# Mutating a minibinder against a bacterial SCP2 domain

The surface covered by this binder was a patch of short helices, loops and a strand on an SCP2 domain-containing protein from a Deltaproteobacteria bacterium. Methionine and phenylalanine side chains made it greasy, with lysines and other polar residues mixed in.

Target sequence: MKFNNAKEVFERMPESFDSEAAEGVNVVYQFNINDATPADYTVKIKDGALEVSAGVHENPTLNLSMSEENWLKLVEGKLNPAMAFMSGKIKAKGDLFVAQKFGTYFKLS

Starting 89-residue minibinder: SEENIEVTRELFEKRGLSSEKTEKLINIPVQFSEKDEEEKEEIMDELEEVMEISDEKEMYKKMAEILEKHGIKVSPEDLREFLNALEGQ

Predicted starting complex, target first:
């Protein structure tokens, strides 16, 4: 569960995606990893399908911004999401209701 | 950040908390935001250690003690309610 950079995390999302957990879901997550290259990733989840691409979506459900270091800590389980949000390590804009559900669409292990 | 506080307020109201309860709980991140980055990091490091505690009541008590040491006034009960509302419990 170690990643070398933000790009690798997004590229490998399909490997752990749980389409059954995402049934009936229609959400667009916009990630800005502000010191990465590329910095911007769109993660779309629609009716059990996952689409990950570099770039900026015009109307995401939720926009999340953080450093690459904090992104890697978060996905590696070394940073608590609620604490990162409260400390400002994660900045959010849009519908925060869907933020906590993001991890549920991916298989543990 | 002000944006994080506003989206949190919207979340709590969406979860059905009253305006009075929402503003009481939002005061926690407001106080945290007033600390400089070094103190925020120190607080986060200390909180992360006690979040491993399996006894939930003891965990919130120790978290509140850490926050009080850094000048953030919060009861263990309010802290529990804040985190439950944030995480959807």
């Amino acid at each position: 569960m170690k990643f070398n950079n933000a790009k690798e995390v997004f590229e490998r999302m399909p490997e752990s995606f749980d389409s059954e957990a995402a049934e009936g879901v229609n959400v667009v997550y916009q990630f800005n990893i502000n010191d990465a290259t590329p910095a911007d990733y769109t993660v779309k989840i629609k009716d059990g399908a996952l689409e990950v691409s570099a770039g900026v979506h015009e109307n995401p459900t939720l926009n999340l911004s953080m450093s690459e270091e904090n992104w890697l800590k978060l996905v590696e389980g070394k940073l608590n999401p609620a604490m990162a949000f409260m400390s400002g390590k994660i900045k959010a804009k849009g519908d925060l209701f869907v933020a906590q559900k993001f991890g549920t669409y991916f298989k543990l292990s | 950040s002000e944006e994080n506080i506003e989206v949190t307020r919207e979340l709590f109201e969406k979860r059905g908390l009253s305006s009075e309860k929402t503003e009481k709980l939002i005061n926690i991140p407001v106080q945290f935001s007033e600390k400089d980055e070094e103190e925020k990091e120190e607080i986060m490091d200390e909180l992360e250690e006690v979040m491993e505690i399996s006894d939930e009541k003891e965990m919130y008590k120790k978290m509140a003690e850490i926050l009080e040491k850094h000048g953030i006034k919060v009861s263990p009960e309010d802290l529990r309610e804040f985190l439950n509302a944030l995480e959807g419990q």

All structures and outcomes here were model predictions, and experiments might tell a different story.

Binder helix 1 lay along target F85, A92, L96 and F97. Helices 2 and 3 covered target M83, M86 and S87, while helix 5 met target A82, F85 and M86. Each candidate mutated the template, meaning the best binder so far.

## L83K + E87D

With L83K + E87D, predicted binding came out weaker than for the template. Binder L83 had grazed target A82 and M83, but lysine found no steady partner. The shorter D87 gave up packing on target A82, and binder L86 lost target F85. Helix 5 seemed to loosen, though either mutation could have been responsible.

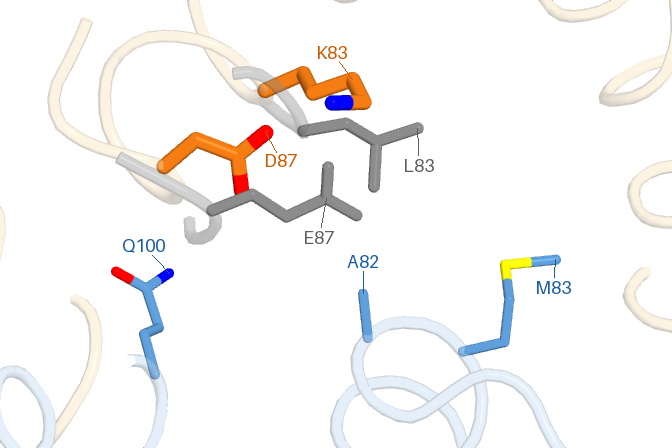
E87D and L83K near target A82, M83 and Q100, with old side chains gray, new ones orange and target residues blue. These views use one predicted model apiece and draw its polar contacts as dashes; a bond that most other predictions lack is treated as absent in the text.

## T8V + R15W

T8V + R15W was evaluated for binding, and the prediction was unfavorable. In helix 1, V8 packed against target F85, which threonine had only brushed. But W15 lost the arginine's contact with target F97, and binder E41 lost its salt bridge to target K89. These losses may have outweighed new backbone hydrogen bonds to target Q100.

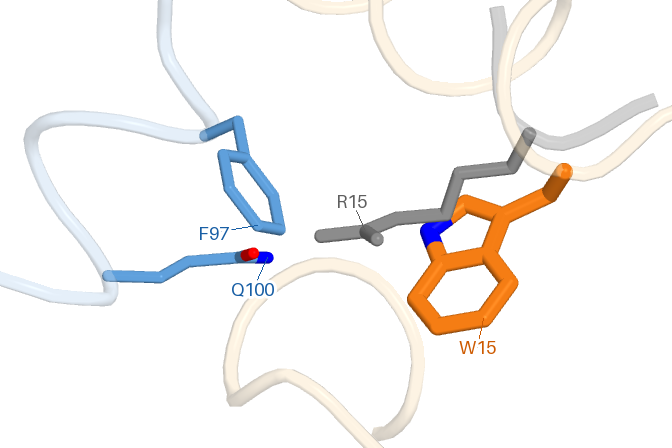
R15W with target F97 and Q100.

## M44Q + F82I

Our model estimated that M44Q + F82I diminished binding. In helix 3, Q44 kept target M83 and hydrogen-bonded to target K89, but left target S87. In helix 5, the smaller I82 no longer reached target M86. The new polar contact apparently did not repay the lost packing.

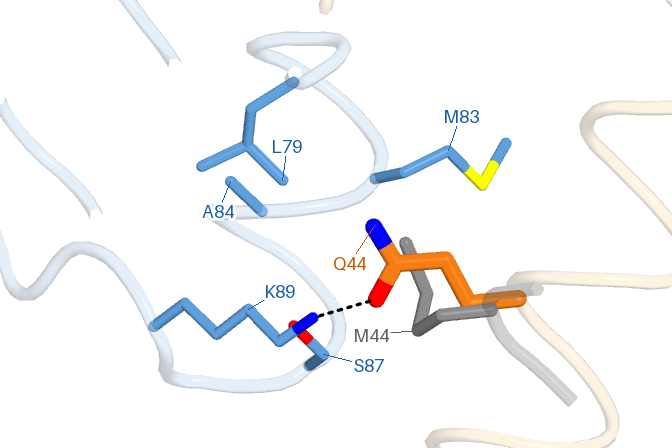
M44Q with target L79, M83, A84, S87 and K89.

## F32N + L86I

After F32N + L86I, the modelled interface was plausibly far less stable. Binder F32 in helix 2 had covered target M86 and S87, and binder L86 had rested on target A82 and F85. The mutant could not be placed reliably, leaving no new contacts to inspect. Replacing an aromatic ring with a small amide was chemically the harsher change.

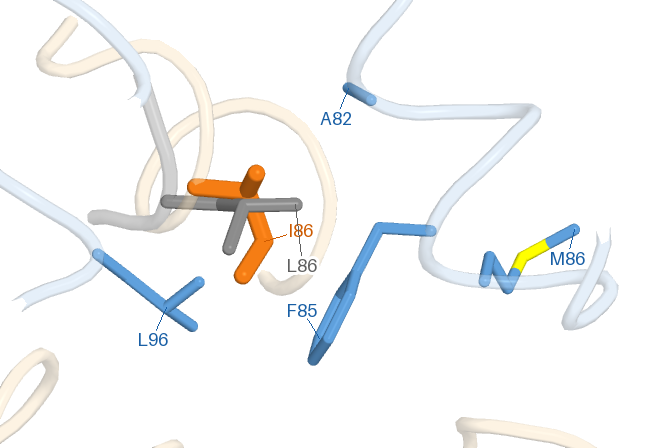
L86I with target A82, F85, M86 and L96.

## M63V + E87R

According to the structural model, M63V + E87R sharply decreased binding. Position 63 in helix 4 only skimmed target M83, before and after. R87 traded the glutamate's packing on target A82 for glancing contacts. Such modest changes did not explain so large a drop.

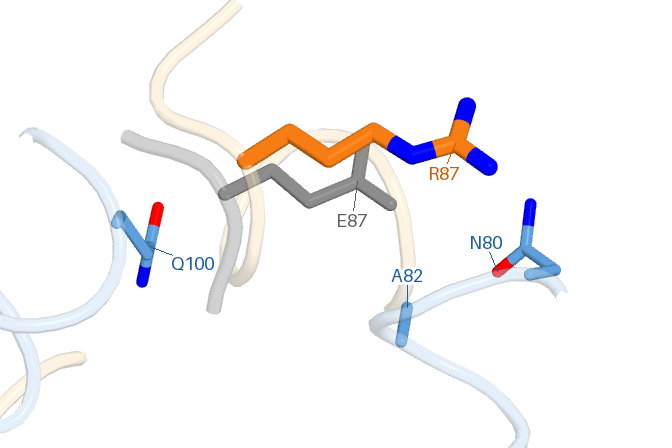
E87R with target N80, A82 and Q100.

## N4D + L11E

For N4D + L11E, the predicted result was a large loss relative to the template, with no dependable bound arrangement. Binder N4 had hydrogen-bonded to the backbone of target F85, I90 and A92, and aspartate lacks the amide that can donate such bonds. Binder L11 had packed against target L96 and F97, an unwelcoming place for a charge. Either change could have dislodged helix 1.

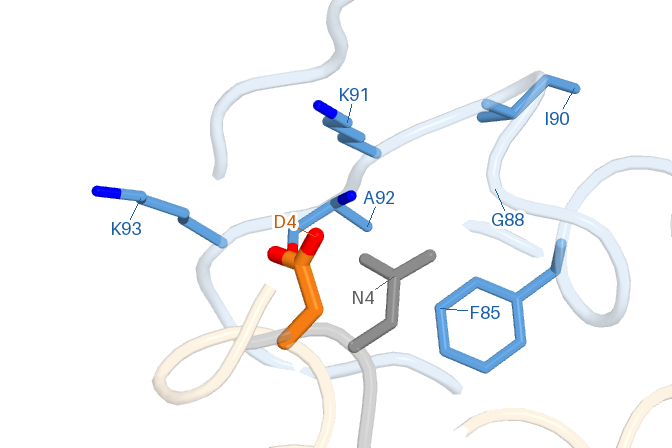
N4D with target F85, G88, I90, K91, A92 and K93.

## K14Y + M51L + E87D

With K14Y + M51L + E87D, computed binding was weaker than the template's. Y14 kept target F97 but gave up the lysine's salt bridge to target D95. L51 retained target N80 while losing target M83, and D87 again left target A82. Each mutation surrendered something, so the cause could not be singled out.

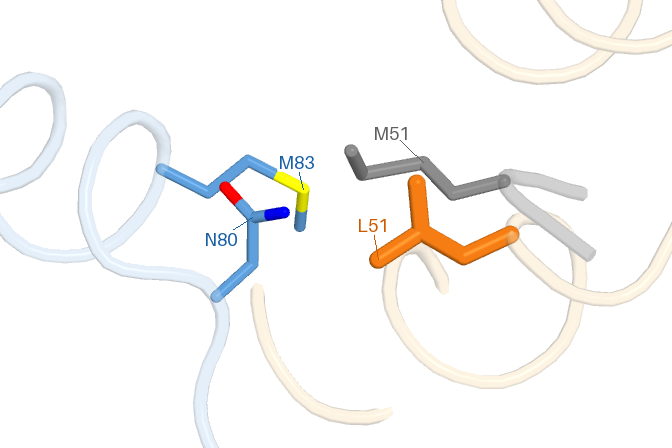
M51L with target N80 and M83.

## K40R + M44F

The predicted effect of K40R + M44F on binding was favorable. Binder K40 had hardly reached target S87, whereas arginine hydrogen-bonded to its backbone. Nearby in helix 3, F44 left target S87 but spread across target L79, M83 and K89, probably a good setting for a broad nonpolar ring. Binder I28 also gained packing on target M86. Both mutations entered the template.

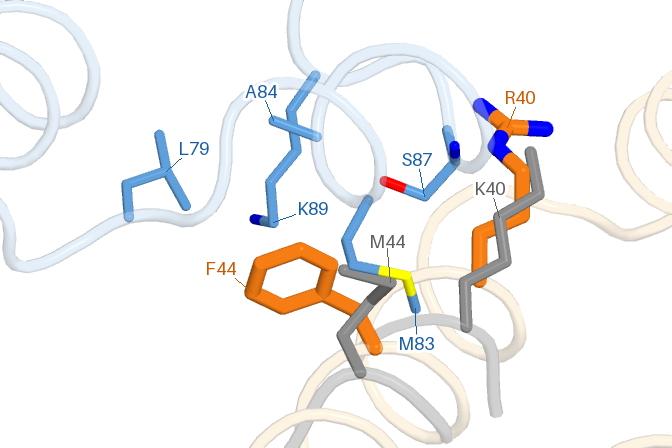
M44F and K40R with target L79, M83, A84, S87 and K89.

## F44L + M63Q

Our model estimated that F44L + M63Q left binding about the same. L44 held target L79 and M83 but lost target K89, while Q63 eased away from target M83. A new hydrogen bond from binder E48 to the backbone of target N80 may have offset these and other losses. Leucine looked tolerable here, but the template was unchanged.

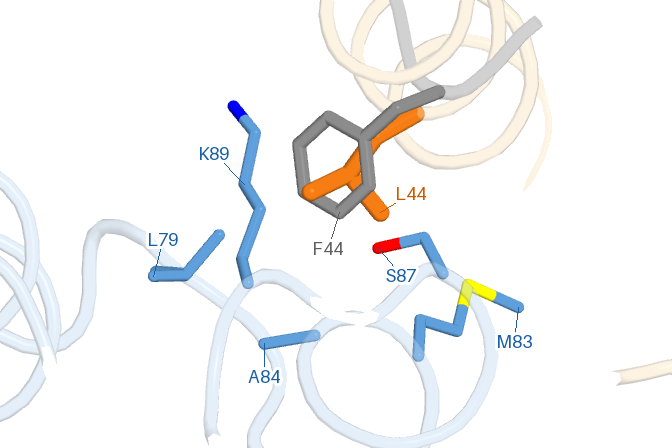
F44L with target L79, M83, A84, S87 and K89.

## N4F + F44E

The predicted interface after N4F + F44E was plausibly much less stable, and no convincing complex emerged. F4 could not make the asparagine's side-chain hydrogen bonds to the target backbone. E44 put a charge where a ring had covered target L79 and M83. Both were credible causes.

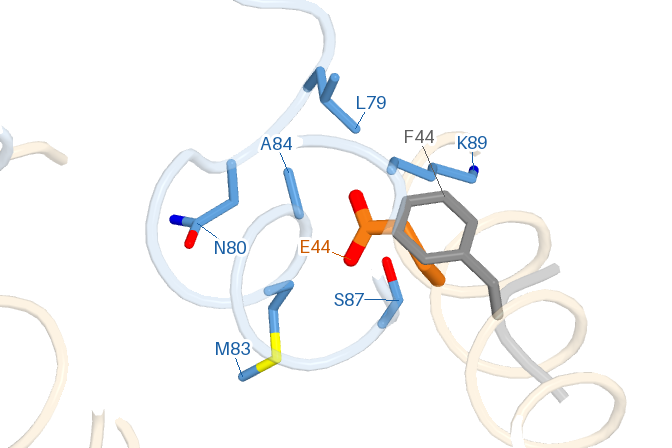
F44E with target L79, N80, M83, A84, S87 and K89.

## N4W + M63Y

According to the model, N4W + M63Y greatly decreased binding, again leaving the binder's placement uncertain. Bulky rings replaced binder N4, against the target backbone, and binder M63, against target M83. Every replacement of N4 had now accompanied a large predicted loss, suggesting a need for its compact amide, although none was tested alone.

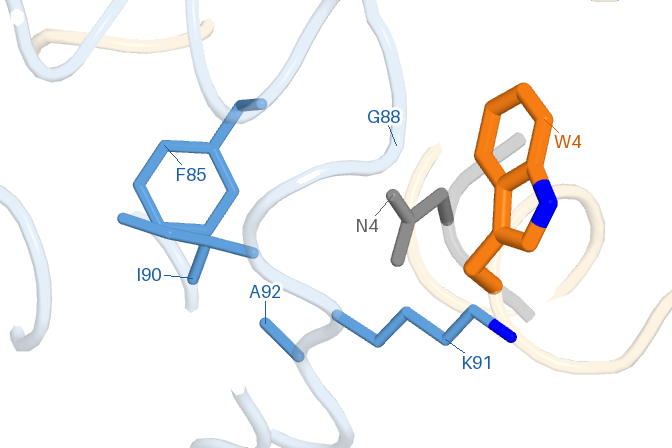
N4W with target F85, G88, I90, K91 and A92.

## E3G + V7P

The computed result for E3G + V7P was a loss of binding relative to the template. Binder E3 had been marginal, but binder V7 had nestled against target F85, A92, K93 and L96. Proline kept only target L96. Glycine and proline both tend to destabilize helices, so helix 1 may also have frayed.

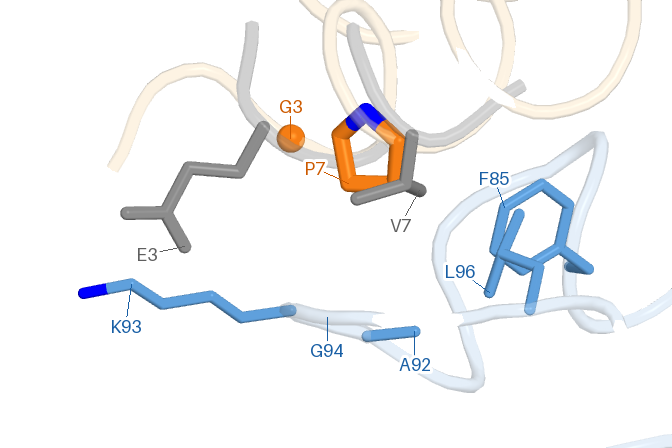
V7P and E3G with target F85, A92, K93, G94 and L96.

## I28T + E48K

With I28T + E48K, predicted binding came out far weaker than for the template. The smaller, polar T28 in helix 2 lost target M86. Binder E48 had lightly touched target K78 and L79, while K48 brushed target M83 instead. Binder R40 also lost its hydrogen bond. Thinner hydrophobic cover and an added positive charge near target lysines could both have hurt.

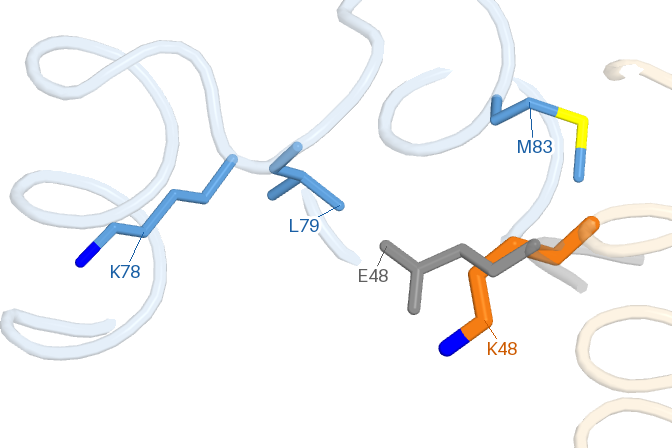
E48K with target K78, L79 and M83.

## R15V + L86I

R15V + L86I was assessed next, and the binding prediction was favorable. V15 packed on target F97, as arginine had, without bringing a charge to the ring. I86 retained target A82 and F85, and its backbone, along with that of binder A85, hydrogen-bonded to target Q100. Both mutations were carried forward. In hindsight, F32N became the likelier cause of the earlier F32N + L86I loss.

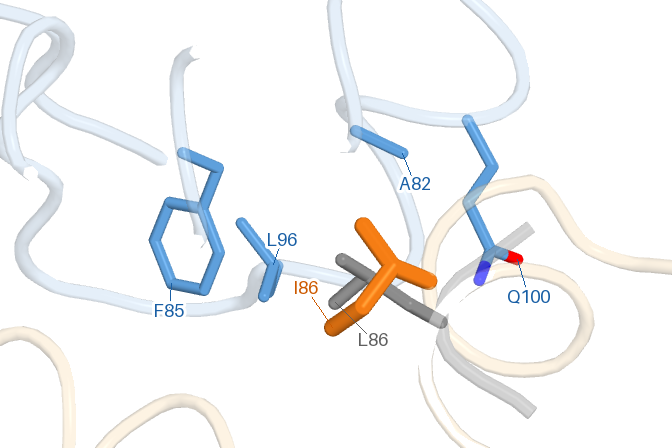
L86I with target A82, F85, L96 and Q100.

## T8A + M51E + E87A

Our model estimated that T8A + M51E + E87A boosted binding. A8 settled against target F85, which threonine had only grazed. At position 51 in helix 3, glutamate kept the methionine's packing on target M83, and also packed against and hydrogen-bonded to target N80. A87 made only slight contact, so packing on target A82 from this position appeared dispensable. All three joined the template, with their individual contributions unresolved.

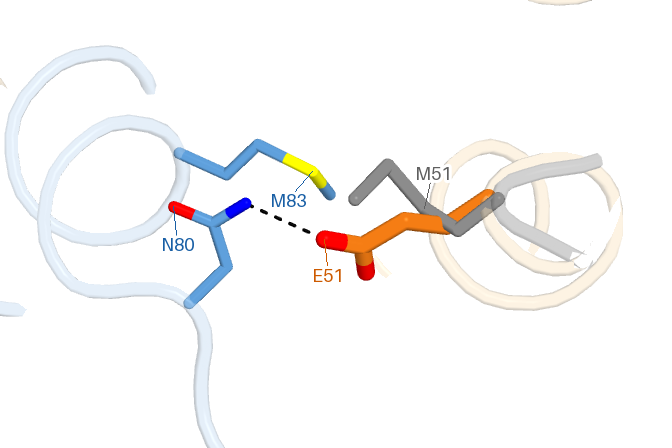
M51E with target N80 and M83.

## E10M + F44L + E51D

After E10M + F44L + E51D, the modelled interface was plausibly less stable. Binder E10 had only skimmed target G94, and methionine found no lasting contact. L44 kept the phenylalanine's partners. D51 still met target M83 but lost target N80, probably because aspartate is shorter. Since F44L had been tolerated earlier, this lost reach was the more evident explanation.

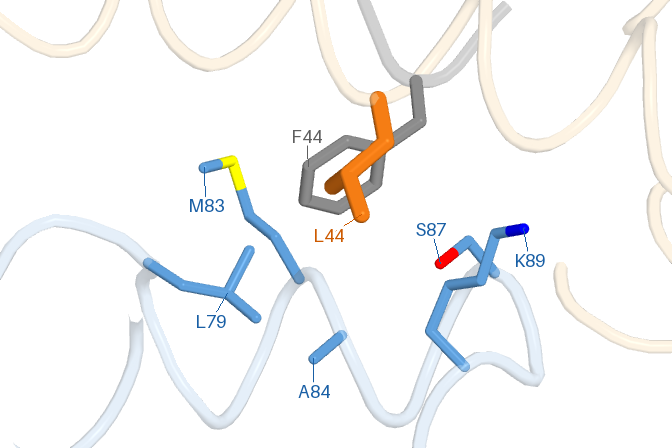
F44L with target L79, M83, A84, S87 and K89.

## The final design

The best design carried T8A + R15V + K40R + M44F + M51E + L86I + E87A. Its predicted binding was far better than the starting binder's, and its interface was modelled with confidence.

Final sequence: SEENIEVARELFEKVGLSSEKTEKLINIPVQFSEKDEEEREEIFDELEEVEEISDEKEMYKKMAEILEKHGIKVSPEDLREFLNAIAGQ

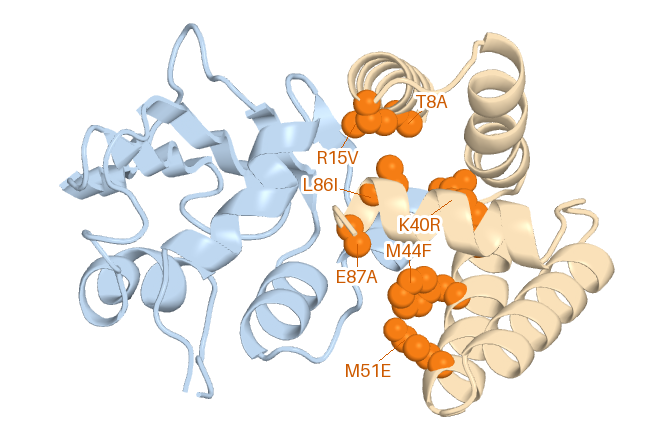
The final complex, with the target pale blue, the binder pale orange and side chains that differ from the start as orange spheres.

## What this target wanted

The predictions favored hydrophobic cover over target L79, M83, F85, M86, L96 and F97. The binder supplied it through aliphatic V7 and L11 in helix 1, I28 and aromatic F32 in helix 2, a large nonpolar residue at 44 alongside L47 in helix 3, and F82, L83 and I86 in helix 5. Small nonpolar residues suited binder positions 8, 15 and 87.

The favored polar contacts seemed to depend on reach and fit. Binder N4 and R40 hydrogen-bonded to the target backbone, and binder E51 to target N80. Binder K14 and E41 formed salt bridges with target D95 and K89, respectively, while the end of helix 5 offered its backbone to target Q100.

Because mutations always came in groups, the warnings remained inferences. The predictions argued against replacing binder N4, putting polar or charged side chains at binder positions 11, 28, 32, 44 or 83, shrinking binder F82 or E51, and introducing helix breakers into helix 1.